Antibody variants against an HTH cro/C1-type domain-containing protein

The binder, an antibody Fv, covered a surface of helices and adjoining loops on the target, an HTH cro/C1-type domain-containing protein. Exposed hydrophobic side chains lay there alongside several glutamates.

Target sequence: MTTKKKLPPIHPGEILRGEFMEPLELSANALARELGVTPTRVNEIANCKRNITADTALRLGRYFGTSAAFWMNLQQQFDIETAEDQLGDALAHIHPRAA

Starting antibody: VH: QVQLVQSGAEVKKPGASVKVSCKGSGYTFTKYYIHWVRQAPGQRLEWIGEIDPEDGETKYNQKFKGRVTLTVDISASTAYMELSSLRSEDTAVYYCARRRGKGRLITALDIWGQGTLVTVSS VL: DVVMTQSPLSLPVTPGEPASISCRSSQSAEERYAWLGINWYLQKPGQSPQLLIYGAEMRYSGVPDRFSGSGSGTDFTLKISRVEAEDVGVYYCMQGFQLPLTFGQGTKVEIK

Co-folded model of the target and the binder:
């Protein structure tokens, strides 16, 4: 039986740091100034230590020209994948309810 | 100002080779991939390959593998594309383009050269 | 290879009116944020392509806010809220989530 290797969930901070900040040469201090938040918040998100909240998603969306949903969807996907990894086969004990 | 400037138009016979240059200025040359894309008359844009100027690593469209060579001269901030065994269907405008960054997911080509017309005719 | 299919291929517009261009990929860009590899370019007459939208929805620096991108999975859309005379040219979508990078056929936008 061939087992499919599951890739680790991608934290939205990897996207913020690697796809936005680094290519645009934006420091955490510079981005925090533009967003009107603390450099600590930006650093912690970029280092994958803090989740993106709706408040942050709105600010990032305004600054980078995305929707707030763009950022919230990244966070949602990370949260679901992380939870699936932690739950293992626990969900198999839950039986779908017939309509 | 960030720009890519390409060498001038070329006229070649079938079976010959062409080498197009692409000089980058206004940015740190090694921090960005260089891609090559061509556009034959009336056709869509076609990706040829990419090169990382930092280490010279390349990736090629299999359609061109064996006929195309991408290189860089870091000291001159210049990338080169050489296409060999030219055919009439290789007549096209050849562009170099800078990739926005080296991230794994966003593959935006944000700065383009002016294009180099290569005409292959008997 | 991933095939990118645009529609319409020709789009005559009246200045001041909205325009919409669709692009469909032959493979889903849903997994692992692959839709971040979806770009839109404009090639004005006699010019090189220029980046308009990257990551499916993000405007490149200097691109007017009348341009917007959206989409997921296999279906992506570029909208121009109010077309201006300077917007004429050929619009291309591109996928960058698999090599080789592939472009759509192009949509020629022109003033009627």
């Amino acid at each position: 039986m061939t087992t499919k290797k599951k890739l680790p969930p991608i934290h939205p901070g990897e996207i913020l740091r690697g796809e936005f900040m680094e290519p645009l040469e934006l420091s955490a201090n510079a981005l925090a100034r533009e967003l009107g938040v603390t450099p600590t918040r930006v650093n912690e998100i970029a280092n994958c230590k803090r989740n993106i909240t709706a408040d942050t998603a709105l600010r990032l969306g305004r600054y980078f020209g995305t929707s707030a949903a763009f950022w919230m969807n990244l966070q949602q996907q990370f949260d679901i994948e992380t939870a699936e990894d932690q739950l293992g086969d626990a969900l198999a004990h839950i039986h779908p309810r017939a309509a | 100002q960030v720009q890519l400037v390409q060498s001038g138009a070329e006229v070649k016979k079938p079976g010959a080779s062409v080498k197009v240059s692409c000089k980058g200025s206004g940015y740190t040359f090694t921090k960005y991939y260089i891609h090559w894309v061509r556009q034959a008359p009336g056709q869509r844009l076609e990706w040829i390959g990419e090169i990382d100027p930092e280490d010279g690593e390349t990736k090629y469209n299999q359609k061109f593998k064996g006929r195309v060579t991408l290189t860089v001269d870091i000291s001159a901030s210049t990338a080169y594309m050489e296409l060999s065994s030219l055919r009439s269907e290789d007549t096209a405008v050849y562009y170099c383009a800078r990739r926005r960054g080296k991230g794994r997911l966003i593959t935006a080509l944000d700065i383009w050269g002016q294009g180099t017309l290569v005409t292959v005719s008997s | 290879d991933v095939v990118m299919t645009q529609s319409p291929l020709s789009l005559p517009v009246t200045p001041g009116e909205p325009a919409s261009i669709s692009c469909r990929s032959s493979q889903s860009a849903e997994e692992r944020y692959a839709w971040l590899g979806i770009n839109w370019y404009l090639q004005k007459p006699g010019q090189s392509p220029q980046l308009l939208i990257y990551g499916a929805e993000m405007r490149y620096s200097g691109v007017p806010d009348r341009f917007s991108g959206s989409g997921s999975g296999t279906d992506f859309t570029l909208k121009i809220s109010r077309v201006e005379a300077e917007d004429v040219g050929v619009y291309y979508c591109m996928q960058g989530f698999q090599l080789p990078l592939t472009f759509g056929q192009g949509t020629k936008v022109e003033i009627k």

Residues were numbered sequentially along each chain, without an antibody numbering scheme. At the start, CDR-H3 hydrogen-bonded to target E19, while CDR-L1 and CDR-L2 lay against hydrophobic target residues including I10, F70 and L74. Each mutant was made from the parent, meaning the best design at that point, and compared with it. All structures and changes in binding came from computation, and none from experiment.

Replacing R with M at light-chain position 32, in CDR-L1, left computed binding about the same. The arginine had rested on target L7 and I10, hydrogen-bonded to the P8 backbone and formed a salt bridge with E81, whereas methionine met only target Q77. The arginine's contacts therefore seemed to offer little net advantage. The parent was retained.

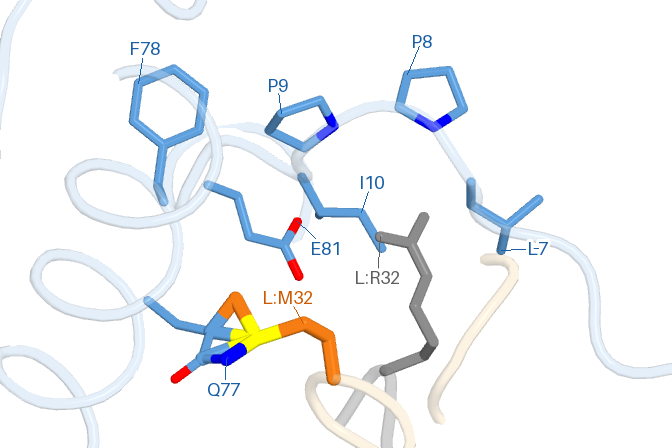
R to M at light-chain position 32, with the old side chain gray, the new one orange and target residues, including P8, Q77 and E81, blue. In every panel, a dashed line is a polar contact in that particular model; the text counts only contacts that most of the models share.

A mutant with I to L at heavy-chain position 106, in CDR-H3, came out level with the parent in the prediction and was not kept. Both isomers lay against target E19 and F20 and bonded to E19 through their own backbone, which suggested that side-chain branching mattered little here.

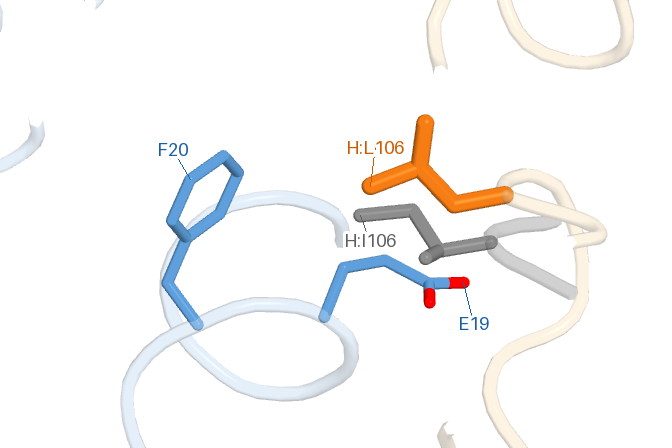
I to L at heavy-chain position 106, beside target E19 and F20.

Combining I to L at heavy-chain position 106 with T to V at position 107 also made little difference in silico. Leucine stayed against target E19 and F20, although its backbone hydrogen bond was absent. Neither threonine nor its nonpolar look-alike, valine, held a stable contact with the target. The parent was unchanged.

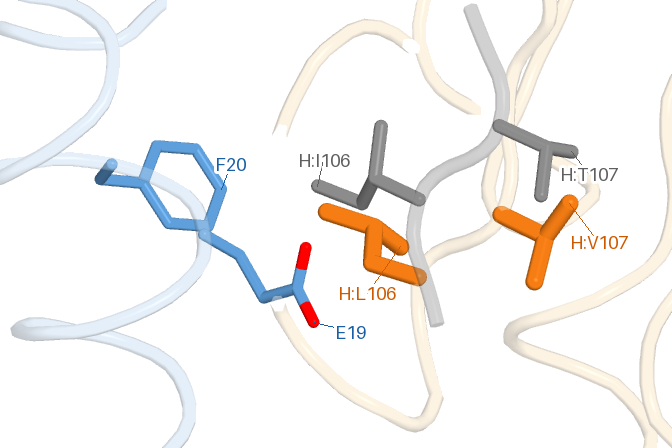
I to L and T to V at heavy-chain positions 106 and 107, with target E19 and F20.

With R to I at light-chain position 32 and L to R at position 36, computed binding went down. No reliable bound structure emerged, so the new contacts were unknown. Light-chain L36, in CDR-L1, had rested on target F70, where a charged group may have fitted poorly, but the two replacements could not be judged separately. Both were dropped.

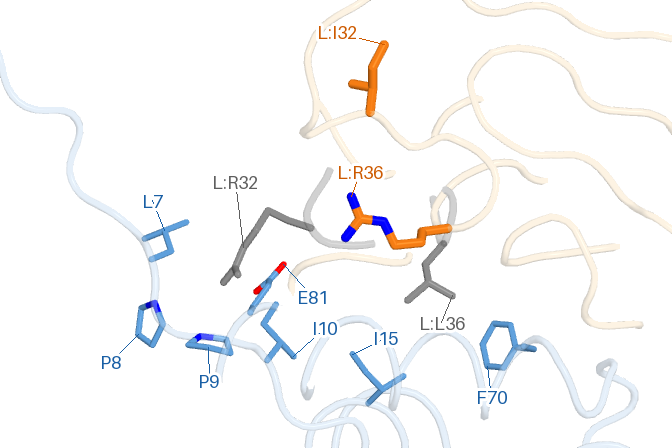
R to I and L to R at light-chain positions 32 and 36, laid onto the parent's pose, with target residues including I10, F70 and E81.

The replacement L to Y at heavy-chain position 105, in CDR-H3, came out ahead in the prediction. Leucine had offered only a backbone hydrogen bond to target E19. Tyrosine kept that bond, settled against target I10, E14 and I15, and hydrogen-bonded to E14. A broad ring with a polar tip plausibly suited this boundary between hydrophobic and acidic surface, although contacts elsewhere also changed. This mutant became the parent.

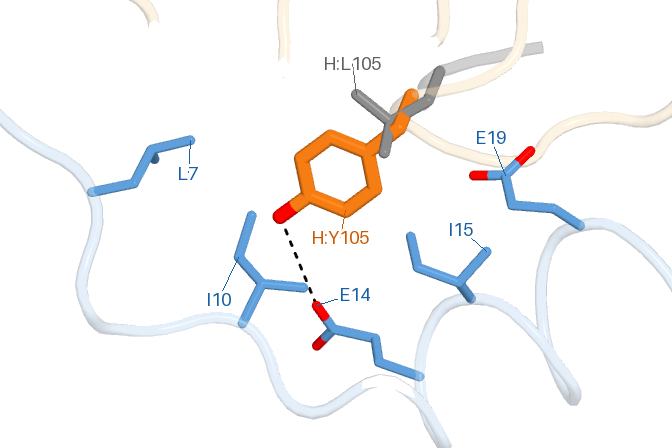
L to Y at heavy-chain position 105, with target I10, E14, I15 and E19.

Computed binding held roughly steady after L to W at light-chain position 36. In this parent, leucine touched target F70 and L74, and tryptophan reached I15 as well. Neighboring light-chain W35, however, lost its contact with target L74, perhaps offsetting the gain. The larger hydrophobic residue was tolerated but not carried forward.

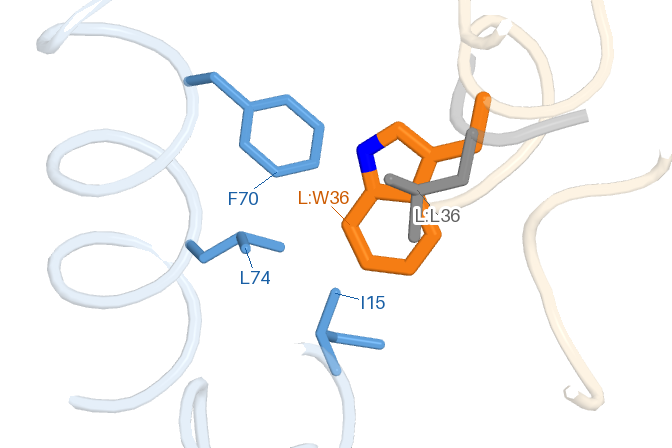
L to W at light-chain position 36, with target I15, F70 and L74.

The mutant carrying I to M at heavy-chain position 106 performed much like the parent in silico and was set aside. Methionine preserved the interactions with target E19 and F20 and extended to F70, while light-chain M58 exchanged target F70 for F64. Hydrophobic contact appeared to have been redistributed with little net benefit.

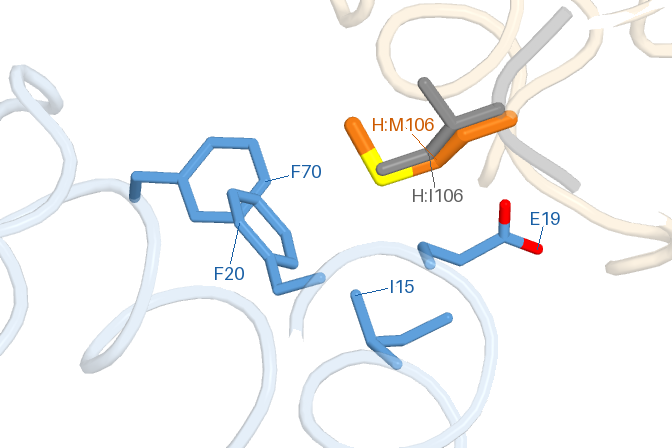
I to M at heavy-chain position 106, with target I15, E19, F20 and F70.

Changing Y to G at light-chain position 33, in CDR-L1, lowered computed binding. Tyrosine had lain against target I10 and Q77, which glycine only grazed. Removing the side chain probably left hydrophobic surface uncovered and may have loosened the loop. A new salt bridge from light-chain R32 to target D85 did not make up the difference, and the parent stood.

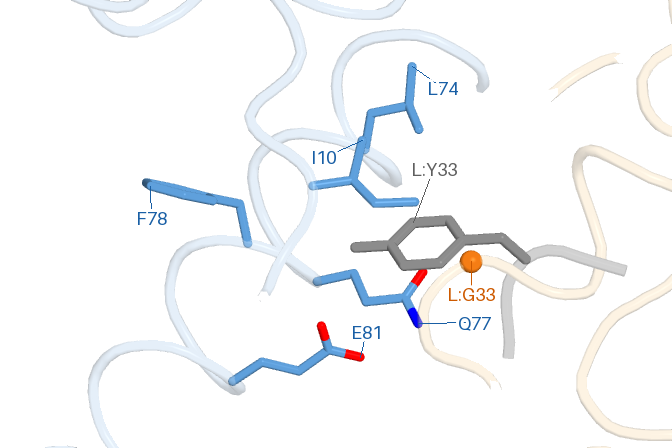
Y to G at light-chain position 33, with target residues including I10, L74 and Q77.

After R to V at heavy-chain position 100, in CDR-H3, the mutant fell far behind in the prediction and was discarded. Arginine had hydrogen-bonded to the backbone of target E19, something a short, nonpolar side chain cannot do. Loss of that bond was a possible cause, but the mutant could not be placed on the target with confidence.

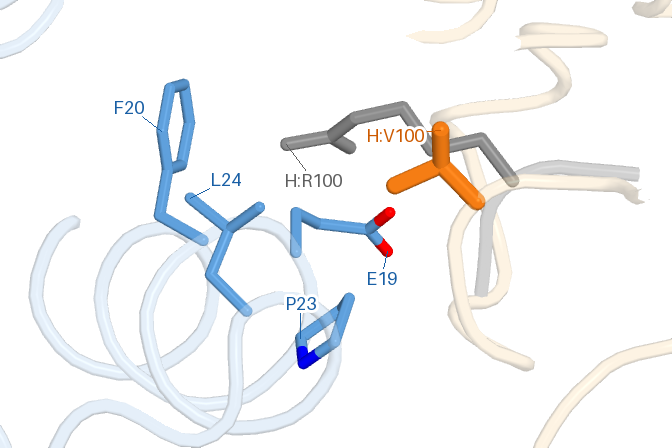
R to V at heavy-chain position 100, with target E19, F20, P23 and L24.

A mutant with R to P at heavy-chain position 100 underperformed badly in silico, again without a dependable pose, and was also discarded. Proline cannot donate the hydrogen bond to target E19, and it constrains the backbone. Since valine had fared similarly, the missing arginine was a simpler explanation than rigidity alone.

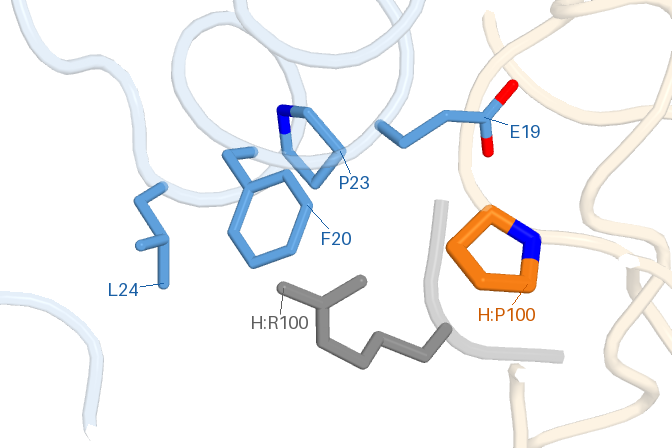
R to P at heavy-chain position 100, with target E19, F20, P23 and L24.

With Y to L at light-chain position 33, computed binding went up. Tyrosine had contacted target I10 and Q77, whereas leucine sat among target I10, I15 and L74, a nonpolar cluster that its shape apparently fitted well. The antibody shifted, and light-chain R32 gave up its salt bridge with target E81 while regaining L7 and I10. This mutant, which also carried heavy-chain Y105, became the parent.

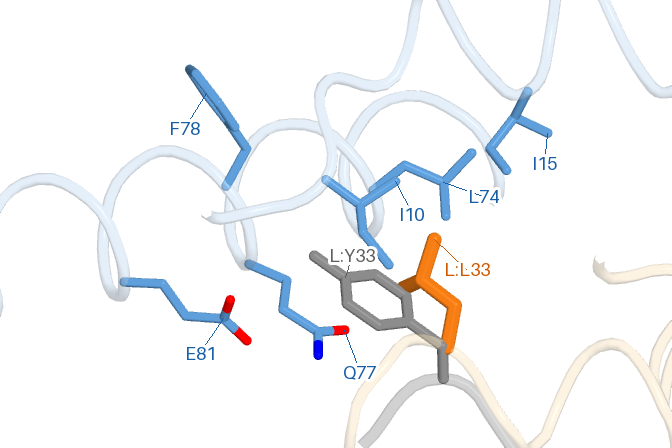
Y to L at light-chain position 33, with target residues including I10, I15, L74 and Q77.

The pairing of I to H at heavy-chain position 106 with L to S at light-chain position 33 came out behind in the prediction. Histidine hydrogen-bonded to target E19 but lacked isoleucine's contact with F20. The small, polar serine only brushed target I10, L74 and Q77. The pose moved, and heavy-chain Y105 lost its hydrogen bond to target E14. Each replacement gave up hydrophobic contact, so either could have been responsible, and neither was kept.

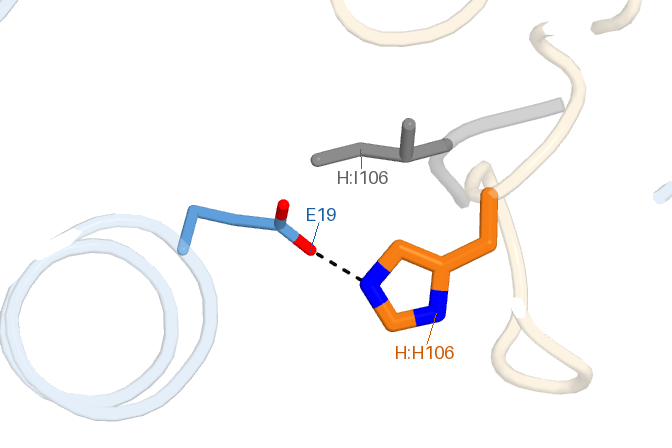
I to H at heavy-chain position 106, beside target E19, with the parent laid onto the mutant's pose.

Computed binding dropped sharply after L to I at light-chain position 33. Isoleucine retained target I10 but lost I15 and L74, and in the shifted pose light-chain R32 let go of target L7, P8 and I10. The isomers share their size and nonpolar character, so shape was the likely cause: isoleucine branches nearer the backbone and may have been unable to settle into the cluster. Leucine remained.

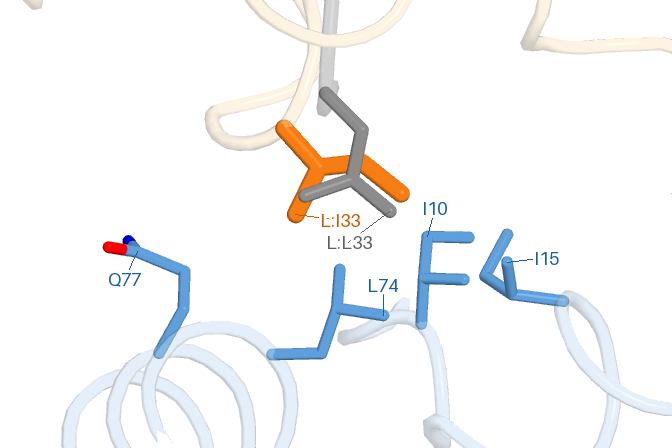
L to I at light-chain position 33, with target I10, I15, L74 and Q77.

The replacement Y to R at heavy-chain position 105 underperformed in silico and was not adopted. Arginine still touched target I10 and I15 and kept the backbone bond to E19, but it lost tyrosine's hydrogen bond to E14 and its packing against both glutamates. No salt bridge formed, suggesting that the ring's fit counted for more than a complementary charge.

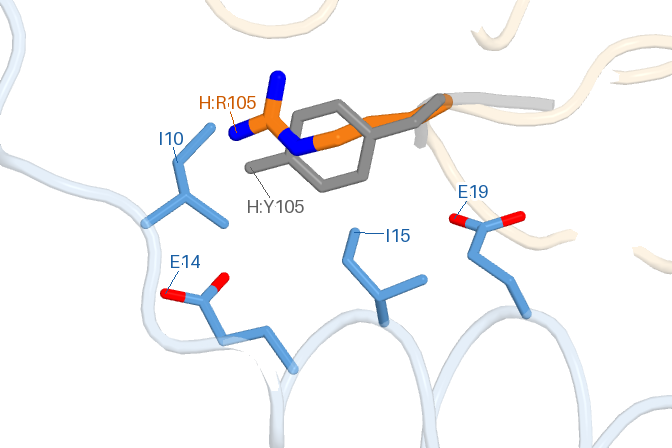
Y to R at heavy-chain position 105, with target I10, E14, I15 and E19.

Changing L to D at light-chain position 36 put the mutant far behind in the prediction. Leucine had covered target I15 and F70, whereas aspartate made no lasting contact, and light-chain L33 also lost target I15. A carboxylate is costly to remove from water and was probably ill suited to this nonpolar patch. The parent was retained.

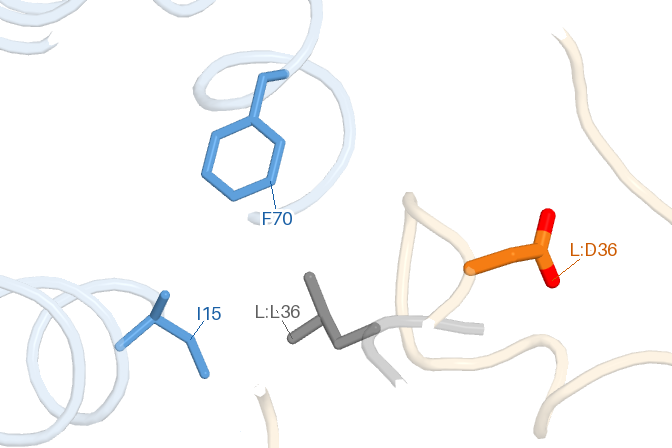
L to D at light-chain position 36, with target I15 and F70.

A mutant with Y to K at heavy-chain position 32 and E to D at light-chain position 30 outperformed the parent by a wide margin in silico. In CDR-H1, tyrosine had only skimmed target P23, while lysine hydrogen-bonded to its backbone, as a flexible side chain ending in an amine readily can. In CDR-L1, glutamate had made no stable contact, and aspartate just reached target Q77. The new bond offered a partial explanation, but these modest changes did not clearly account for so large a gain, and neither replacement was tested alone. Both passed into the new parent.

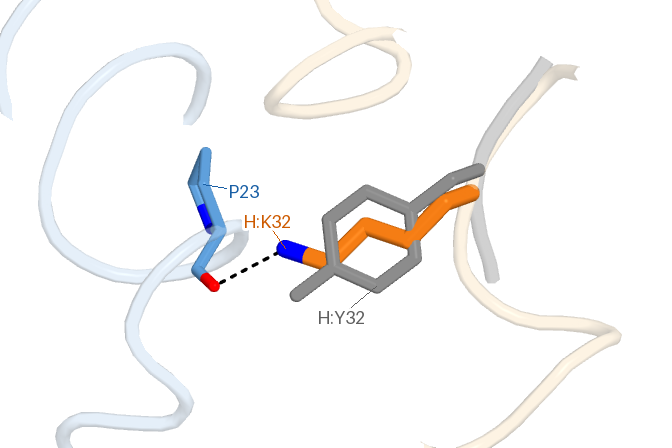
Y to K at heavy-chain position 32, beside target P23.

With G to R at heavy-chain position 101, in CDR-H3, and Y to T at light-chain position 54, in the framework, computed binding went down steeply. The old residues had lightly touched target P23 and F20, respectively, and neither new one held a contact. Although polar contacts formed elsewhere, the hydrogen bonds from heavy-chain K32 to target P23 and from heavy-chain Y105 to target E14 disappeared. Either replacement may have disturbed the arrangement of the loops, and both were dropped.

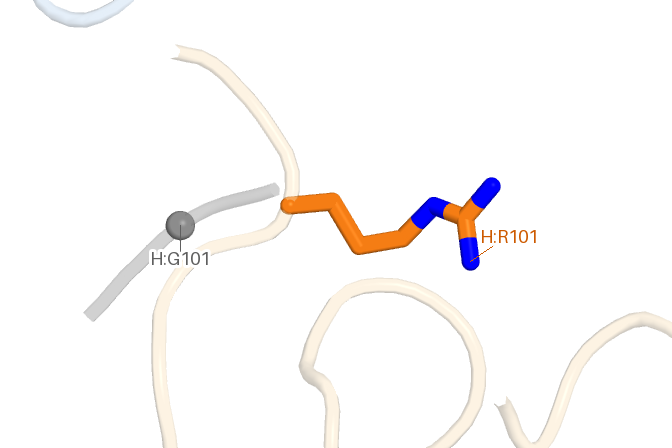
G to R at heavy-chain position 101, with the parent laid onto the mutant's pose and no target residue near enough to draw.

The replacement K to R at heavy-chain position 31, in CDR-H1, left predicted binding essentially unchanged. Lysine had rested against target E25. Arginine kept that contact and added a salt bridge to it, plus a hydrogen bond to the backbone of target E22. These bonds may have done little more than replace interactions with water. Lysine was kept.

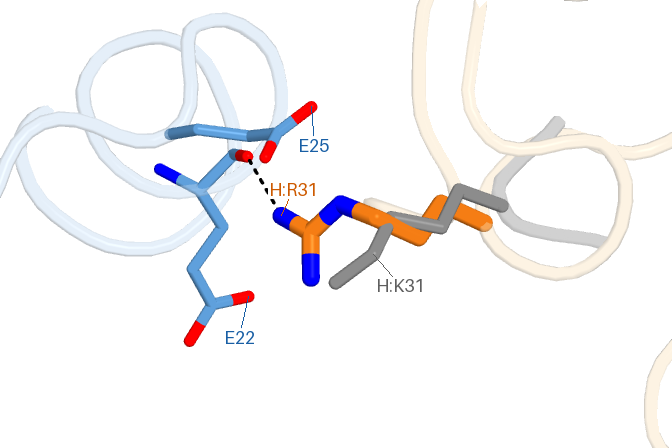
K to R at heavy-chain position 31, with target E22 and E25.

The best design overall carried Y to K at position 32 and L to Y at position 105 of the heavy chain, with E to D at position 30 and Y to L at position 33 of the light chain. It came out far ahead of the starting antibody in the prediction, and its interface was modelled with confidence.

Final antibody: VH: QVQLVQSGAEVKKPGASVKVSCKGSGYTFTKKYIHWVRQAPGQRLEWIGEIDPEDGETKYNQKFKGRVTLTVDISASTAYMELSSLRSEDTAVYYCARRRGKGRYITALDIWGQGTLVTVSS VL: DVVMTQSPLSLPVTPGEPASISCRSSQSADERLAWLGINWYLQKPGQSPQLLIYGAEMRYSGVPDRFSGSGSGTDFTLKISRVEAEDVGVYYCMQGFQLPLTFGQGTKVEIK

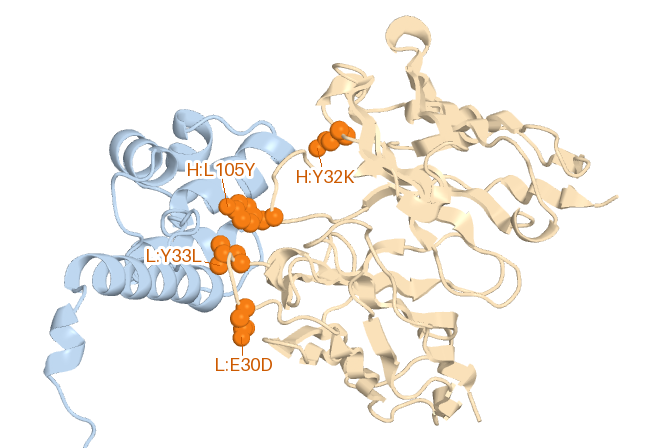
The whole final complex, with the target pale blue, the antibody pale orange and side chains differing from the start as orange spheres.

Taken together, the predictions favored well-fitted hydrophobic cover for target I10, I15, F70 and L74. Leucine was the best residue tried at light-chain position 33, and leucine or tryptophan served at position 36. Light-chain W35 and M58 also covered this surface but were never varied. Around target E14 and E19, the predictions favored tyrosine at heavy-chain position 105 and arginine at position 100, with the backbone of heavy-chain residues 104 to 106 bonded to target E19. Isoleucine, leucine and methionine all suited heavy-chain position 106, beside target F20. Heavy-chain K32, which reached the backbone of target P23, and light-chain D30 were favored as a pair.

The predictions disfavored glycine or isoleucine at light-chain position 33, aspartate at light-chain position 36, valine or proline at heavy-chain position 100, arginine at heavy-chain position 105, and the joint replacement of heavy-chain G101 and light-chain Y54. Salt bridges to target E25 or E81 brought no evident advantage. Computed binding appeared to depend more on side-chain shape at the hydrophobic patch and on particular, well-placed hydrogen bonds than on added charge pairs.